Side chain swaps in a nanobody against flavin reductase

The starting design is a nanobody (VHH) modelled with its CDR2 loop against the end of a helix and a nearby strand of flavin reductase from Pseudolabrys taiwanensis. Every structure and every verdict on binding here comes from computation, not measurement.

Target sequence: MCEALARLFQMDASLGLPPKMTVSFATDEAATKRDAFRRAMRGLASGVCIVAAGYAEHRAGIVATSVSSFSLSPPTLLVCVAHRSSLSPALRRFCHFSVNILRASQADLADRFSGQTGTEGSKRFAAGDWITLVTGAPVLVDALASIDCDVDEIIDRHTHSIVLGRVAAVRADEGGDALGHRLGSYFRIGDNGDQKGSA

Starting nanobody: QVQLVETGGGLVQAGGSLRLSCAASGNISSIRIMGWFRQAPGKQRELVAAITRFGFKEYADSVKGRFTISRDNTKGSVYLQMNSLKPEDTAVYYCAALAAGRDIPEADYWGRGTQVTVSS

Folding the sequences together gives this model.
Amino acid sequence: MCEALARLFQMDASLGLPPKMTVSFATDEAATKRDAFRRAMRGLASGVCIVAAGYAEHRAGIVATSVSSFSLSPPTLLVCVAHRSSLSPALRRFCHFSVNILRASQADLADRFSGQTGTEGSKRFAAGDWITLVTGAPVLVDALASIDCDVDEIIDRHTHSIVLGRVAAVRADEGGDALGHRLGSYFRIGDNGDQKGSA
Amino acid sequence: QVQLVETGGGLVQAGGSLRLSCAASGNISSIRIMGWFRQAPGKQRELVAAITRFGFKEYADSVKGRFTISRDNTKGSVYLQMNSLKPEDTAVYYCAALAAGRDIPEADYWGRGTQVTVSS
């Protein structure tokens, strides 16, 4: 019995199964942890922003859910930006960016800046109305709020950079619902989000 | 407050080289972009080269391949290596610094300039 099974594995071993088995074991552990982490993070409800930088045909913009307030003294925020993103070189070239907090009604614009519509590069900016405030970064006129930043620091780690933005100007509308994202879907974040369970 | 001092100008024959240096002092941590501008007699001041604190470099088309800008991040100094100089490069060269964008009383700093003269 054991010798017959050993011969079957010898046929597979002669095809390099031990190296595959070794690679599979290491890959399985790392992949399992990565998948578990990704699934857990999908549950974190997040506000949807467009982060934009550059000028004219050199404009770049991405959808981000990684924006966080960092300090009020002085006003500073952070965003995590993938090294492969077209935004990454724009941040280093122009030393500025805007954070545009999207309204619940702006999911189509979010799709455009996430690449869902196939639109690339500065052509993404053909939708929406864009102005400048202080730093020269593209600012979305109809956003729920827009934060115009100088790049303060870029901290490279692994596949991403933590980008600190020193706030130079703010444009905000005090009313309206924000666009949220959870479990791969958009949802509305409203001022009357007090819909507690009927108990 | 930021102060900028240029050195390295002078007279050189066509085809020669010069290296300009710009030393910054004062509140240099606020500087995002440094660069070189030049102004020939009767002409408007023009950008020659710029470098951001993150290492991105930009050059005027007329100097690409001949001039190289560099920055010493520890000193806040900026250098312009000028090779293959032409009589058309004759100008006063100014170091400039752009602070982070603000509501703007301190957005731009300029040095006094250094003369570069290229004889044929």

Numbering runs sequentially along each chain, with no antibody scheme. In the binder's CDR2, T52 hydrogen-bonds to the backbone of target R92 and rests against R93 and C95. Binder F54 lies among target R92, C95, V151 and I154, while binder F56 covers the helix's R92 and R93. Binder R32, in CDR1, and R53 hydrogen-bond to the target strand's backbone at V151 and D152, respectively. Each variant is compared with the parent sequence, meaning the best design so far.

What happens with F54->L in the binder's CDR2?

Prediction: The variant comes out behind. Phenylalanine lies against target R92, C95, V151 and I154, whereas the leucine variant cannot be placed reliably. The smaller side chain may fill this largely nonpolar patch less well in the starting design.

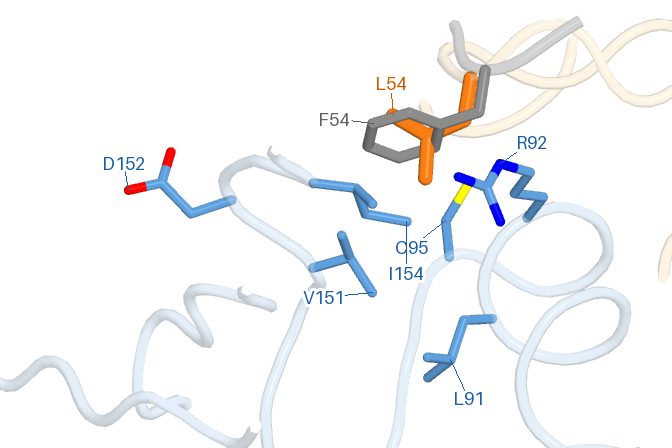
F54->L is shown near target R92, C95, V151 and I154, with the old side chain gray, the new one orange and target residues blue. These views use one predicted model apiece and draw its polar contacts as dashes; the text follows the consensus of the predictions, so the two can differ.

How does F56->A, in the same loop, fare?

Prediction: It is about level with the parent sequence, which is kept. Alanine still touches target R92 and R93, suggesting that the phenyl ring adds little at this stage.

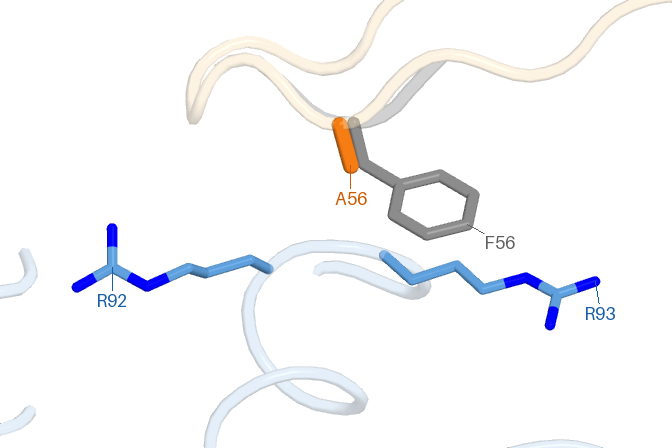
F56->A is shown beside target R92 and R93.

What comes of E58->N/R102->E, in CDR2 and CDR3?

Prediction: This pair is far inferior by the score. In the parent sequence, binder E58 only grazes target R93, and binder R102 target V134; the variant has no dependable placement. Removing one charge and reversing another could upset the electrostatics, but such faint contacts do not explain so large a drop.

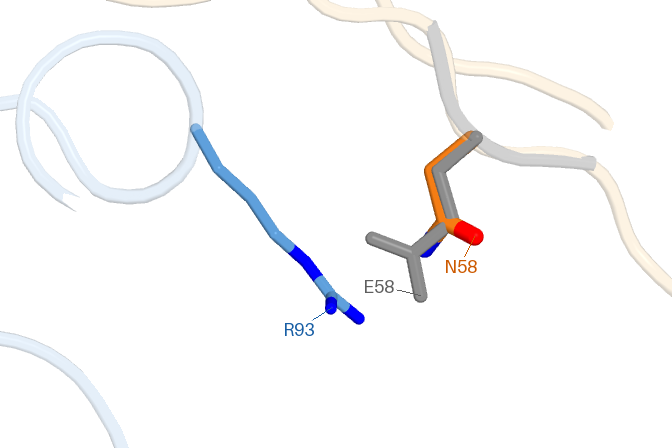
E58->N is shown near target R93, with the variant laid onto the earlier design's pose.

Does G101->N/R102->P in CDR3 make a difference?

Prediction: The result is roughly a tie, and neither swap is kept. The binder shifts, and its residue 101 goes from brushing target V134, T135 and D150 to brushing only D150. Proline settles against target D150, R166, V167 and A168, where arginine had only skimmed V134, and binder D103 gains a salt bridge to target R166. Added contacts need not improve a design.

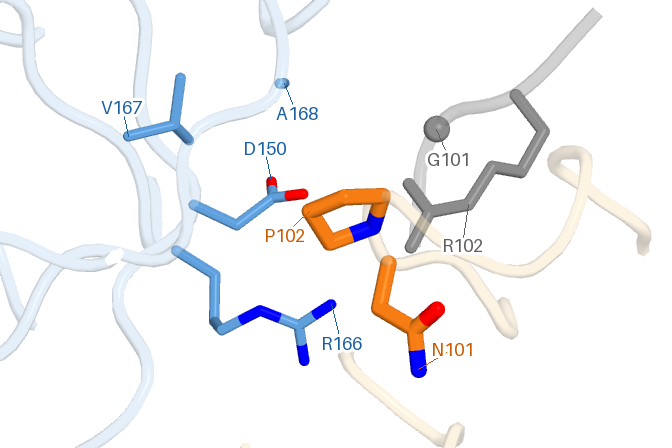
G101->N/R102->P is shown with target D150, R166, V167 and A168, the old binder laid onto the new pose.

What about F54->K/G101->D, spanning CDR2 and CDR3?

Prediction: The variant falls far behind, and its position on the target is uncertain. Lysine brings a charge to where the ring met target V151 and I154. Aspartate replaces a glycine close to target D150, which might repel it. Either swap could be responsible.

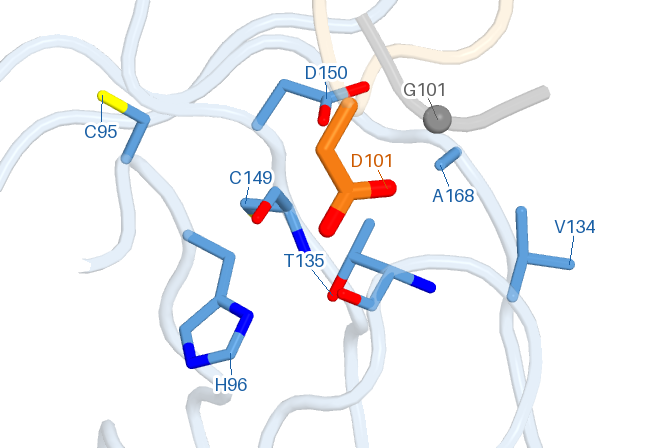
G101->D is shown near target V134, T135 and D150, with the variant laid onto the earlier design's pose.

How does R32->K/T52->Q, in CDR1 and CDR2, compare?

Prediction: By the score it is far inferior. The original residues hydrogen-bond to the target backbone at V151 and R92, and no trustworthy arrangement emerges for their replacements. Lysine lacks arginine's branched group of donors and glutamine is longer than threonine, so either might spoil the geometry of those bonds.

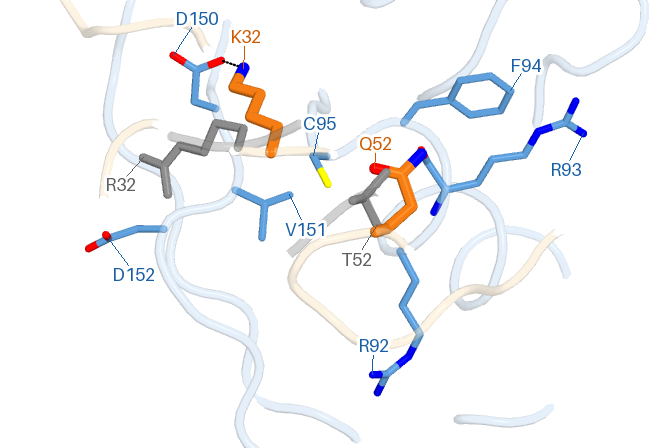
R32->K/T52->Q is shown with target R92, R93, C95 and V151.

Where does T52->W/F54->V leave CDR2?

Prediction: It lands far behind the parent sequence, with no reliable fit to inspect. Tryptophan puts a bulky ring where threonine bonded to the backbone of target R92, and valine has less reach than phenylalanine toward target V151 and I154. Crowding at one site and a gap at the other are both plausible.

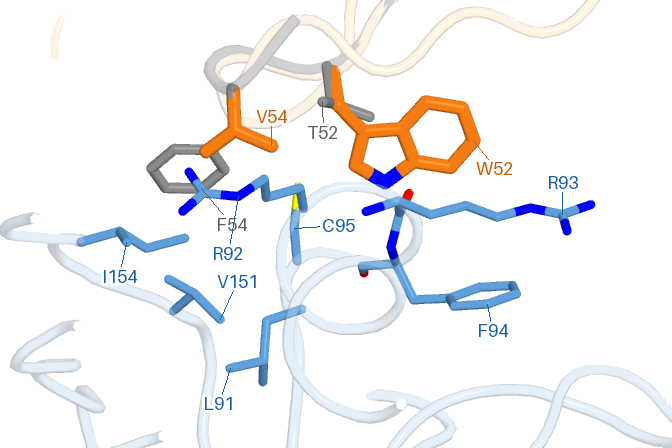
T52->W/F54->V is shown near target R92, C95, V151 and I154, with the variant laid onto the earlier design's pose.

What does F54->M do on its own?

Prediction: Methionine is inferior by the score. It is nonpolar and flexible, but the ring's contacts with target R92, C95, V151 and I154 give way to an uncertain placement. Hydrophobic character alone seems insufficient in this version of CDR2.

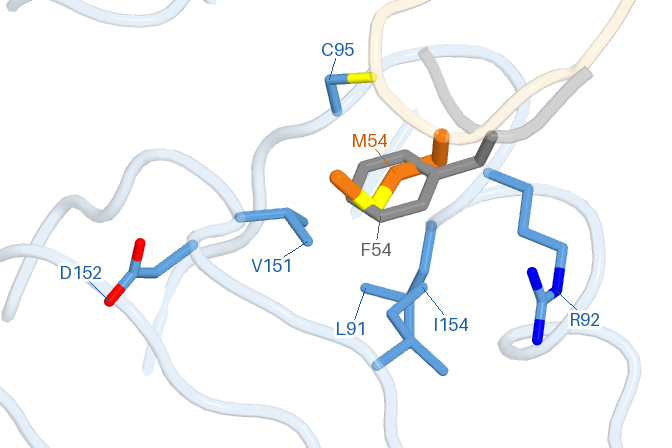
F54->M is shown among target R92, C95, V151 and I154.

What follows from I33->T/F56->W, in CDR1 and CDR2?

Prediction: This variant comes out ahead and becomes the parent sequence. Tryptophan keeps the contacts with target R92 and R93 and also reaches P89; its broad ring probably suits the long arginine side chains. Binder residue 33 makes no consistent target contact before or after, but it could influence loop shape, so the gain belongs to the pair.

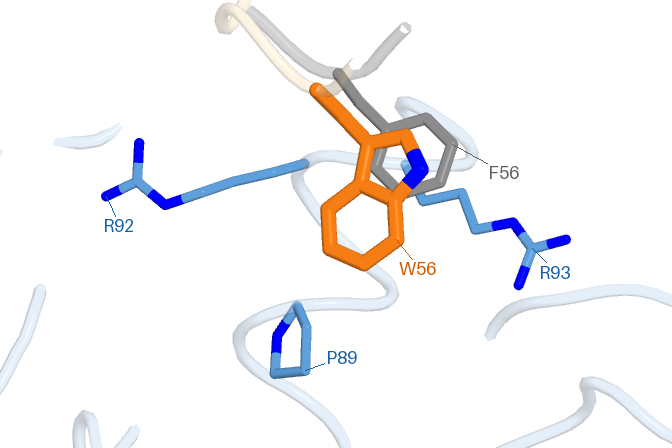
F56->W is shown beside target P89, R92 and R93.

How does the design respond to T52->S in CDR2?

Prediction: Serine is superior by the score and is carried forward. It retains the hydrogen bond to the backbone of target R92, while threonine's contacts with target R93 and C95 drop away in this model. Shedding a methyl group while keeping the hydroxyl may let the loop sit more comfortably against the helix.

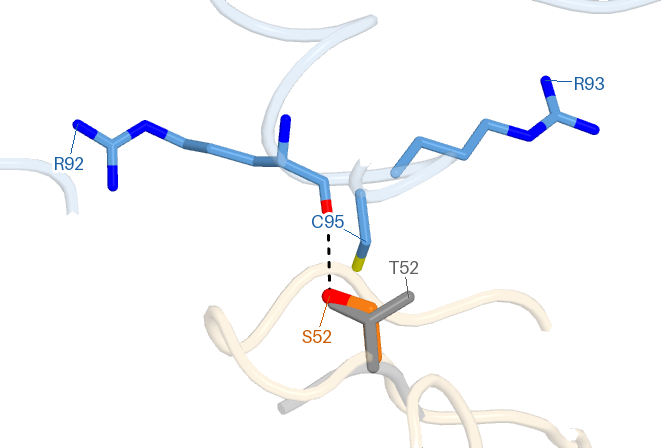
T52->S is shown with target R92, R93 and C95.

What is the effect of F54->L/R102->G, in CDR2 and CDR3?

Prediction: The pair moves ahead, and both swaps join the parent sequence. Leucine holds target R92, C95 and V151 but gives up I154. Glycine lightly touches target Y55 and F94, where arginine skimmed V134, T135 and G136. Binder R32 trades its packing against target C95 for a hydrogen bond to that residue's backbone, and meets T135. Binder R53 gains contact with target C95 and loses its bond to D152.

Leucine alone came out behind in the starting design, so its value appears to depend on its surroundings. The intervening swaps may accommodate it, or glycine may supply the gain by freeing CDR3.

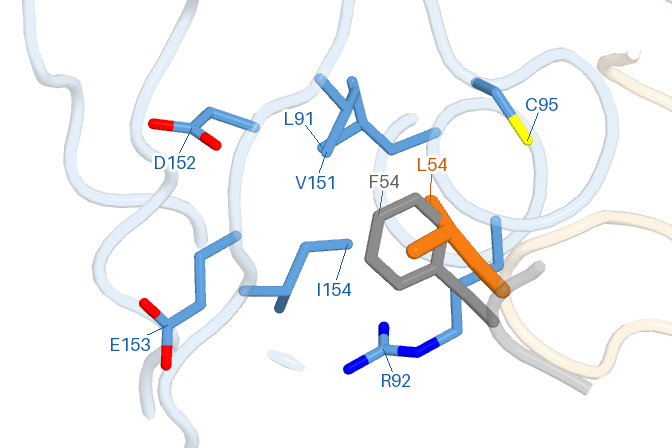
F54->L is shown near target R92, C95, V151 and I154.

How does W56->S/D103->G, in CDR2 and CDR3, turn out?

Prediction: It trails the parent sequence by a wide margin. Serine keeps tryptophan's contact with target R93 but loses R92. Binder D103 by now lies against target Y55 and F94 and forms a salt bridge with R93, whereas glycine merely brushes Y55 and G136. Binder R32 also loses its bond to target C95. Stripping both a ring and a charge from around the helix arginines is a likely cause.

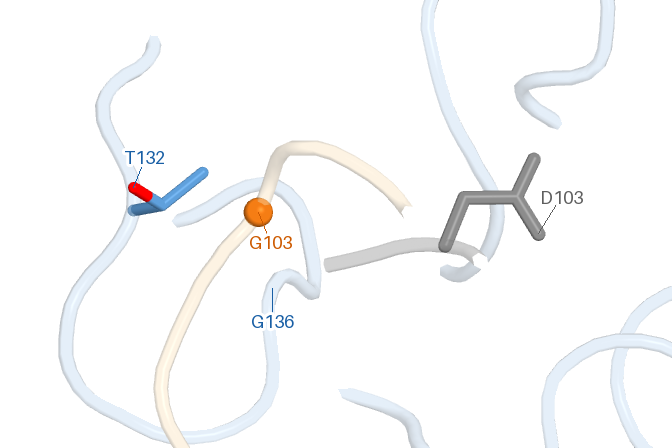
D103->G is shown with target T132 and G136, the old binder laid onto the new pose.

What happens when CDR2 takes L54->F/E58->D?

Prediction: The variant is inferior by the score. Phenylalanine regains target I154, and the shorter aspartate keeps the salt bridge that binder E58 now makes with target R93. However, binder R32 moves its backbone bond from target C95 to T135, binder R53 leaves target C95 for D152, and binder D103 loses its bridge to target R93. These rearrangements may outweigh the extra contact.

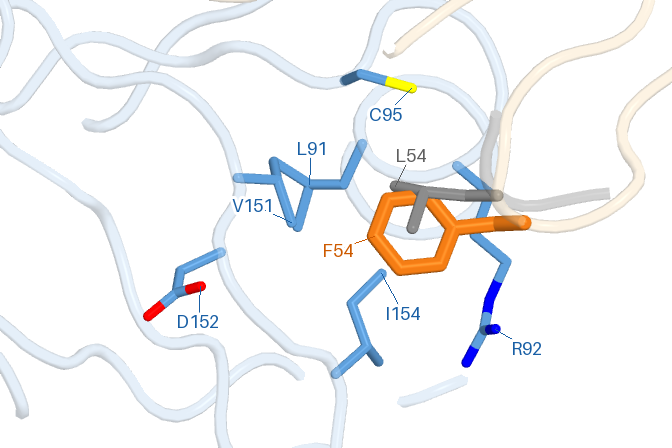
L54->F is shown among target R92, C95, V151 and I154.

And L54->F/G102->E, with the second swap in CDR3?

Prediction: This combination comes out far behind. The ring again reaches target I154, and glutamate replaces glycine's light touch on target Y55 and F94 with a salt bridge to R166. Once more, the links from binder R32 and R53 to target C95 are altered, and binder D103 loses its bridge to target R93. The repetition suggests that phenylalanine drives those changes, while glutamate may draw CDR3 out of place; neither swap is isolated.

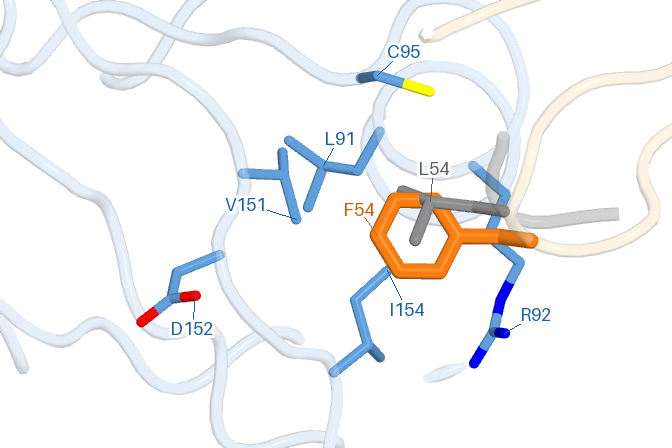
L54->F is shown with target L91, R92, C95, V151 and I154.

What does W56->S/G102->R, across CDR2 and CDR3, bring?

Prediction: It ends up behind the parent sequence. Serine still touches target R92 and R93, though it offers much less surface than tryptophan. Arginine grazes target F94 but not Y55, and binder D103 loses contact with F94. Thinner cover over the helix or a more crowded CDR3 could account for the decline.

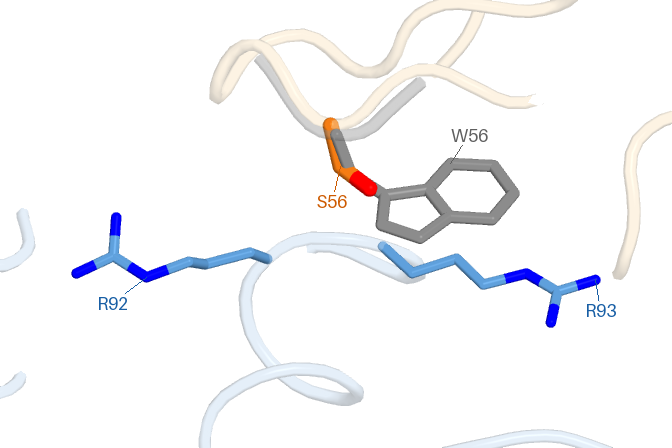
W56->S is shown beside target R92 and R93.

How does S52->N in CDR2 compare?

Prediction: Asparagine is far inferior by the score. It keeps serine's hydrogen bond to the backbone of target R92, bonds to that of R93 too, and touches C95. Yet binder R32 loses its bond to target C95, and binder L54 loses target R92. The larger side chain seems to make its contacts at its neighbours' expense.

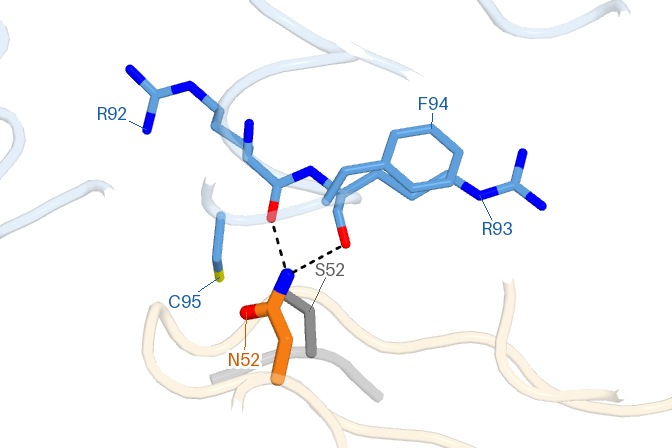
S52->N is shown with target R92, R93, F94 and C95.

The best design overall carries I33->T/T52->S/F54->L/F56->W/R102->G. It comes out far ahead of the start in the prediction, with a confidently modelled interface.

Final nanobody: QVQLVETGGGLVQAGGSLRLSCAASGNISSIRTMGWFRQAPGKQRELVAAISRLGWKEYADSVKGRFTISRDNTKGSVYLQMNSLKPEDTAVYYCAALAAGGDIPEADYWGRGTQVTVSS

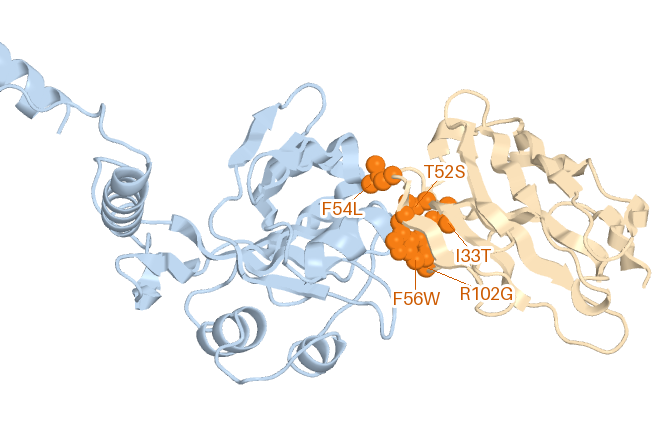
The whole final complex is shown with the target pale blue, the binder pale orange and the side chains that differ from the start as orange spheres.

What does this target want from a binder?

The predictions favor a binder that surrounds target R92 and R93. That means a small hydroxyl side chain at binder position 52 to bond to the helix backbone, a broad aromatic ring at 56, and acidic residues at 58 and 103 to pair with target R93. Binder position 54 needs a nonpolar side chain against target C95 and V151, with phenylalanine favored in the starting setting and leucine in the final one.

Around that core, binder R32 bonds to the backbone of target C95 and forms a salt bridge with D150, while binder R53 bonds to the backbone of target V151. In CDR3, with glycine at 102, binder D103 and E106 rest against target Y55.

The predictions argue against larger side chains at binder position 52. Less certainly, since these swaps came in pairs, they also disfavor lysine at 32 or 54, serine at 56, acidic residues at 101 or 102, and removal of D103. Above all, they favor keeping the network around target R93 and C95 intact over adding contacts that disturb it.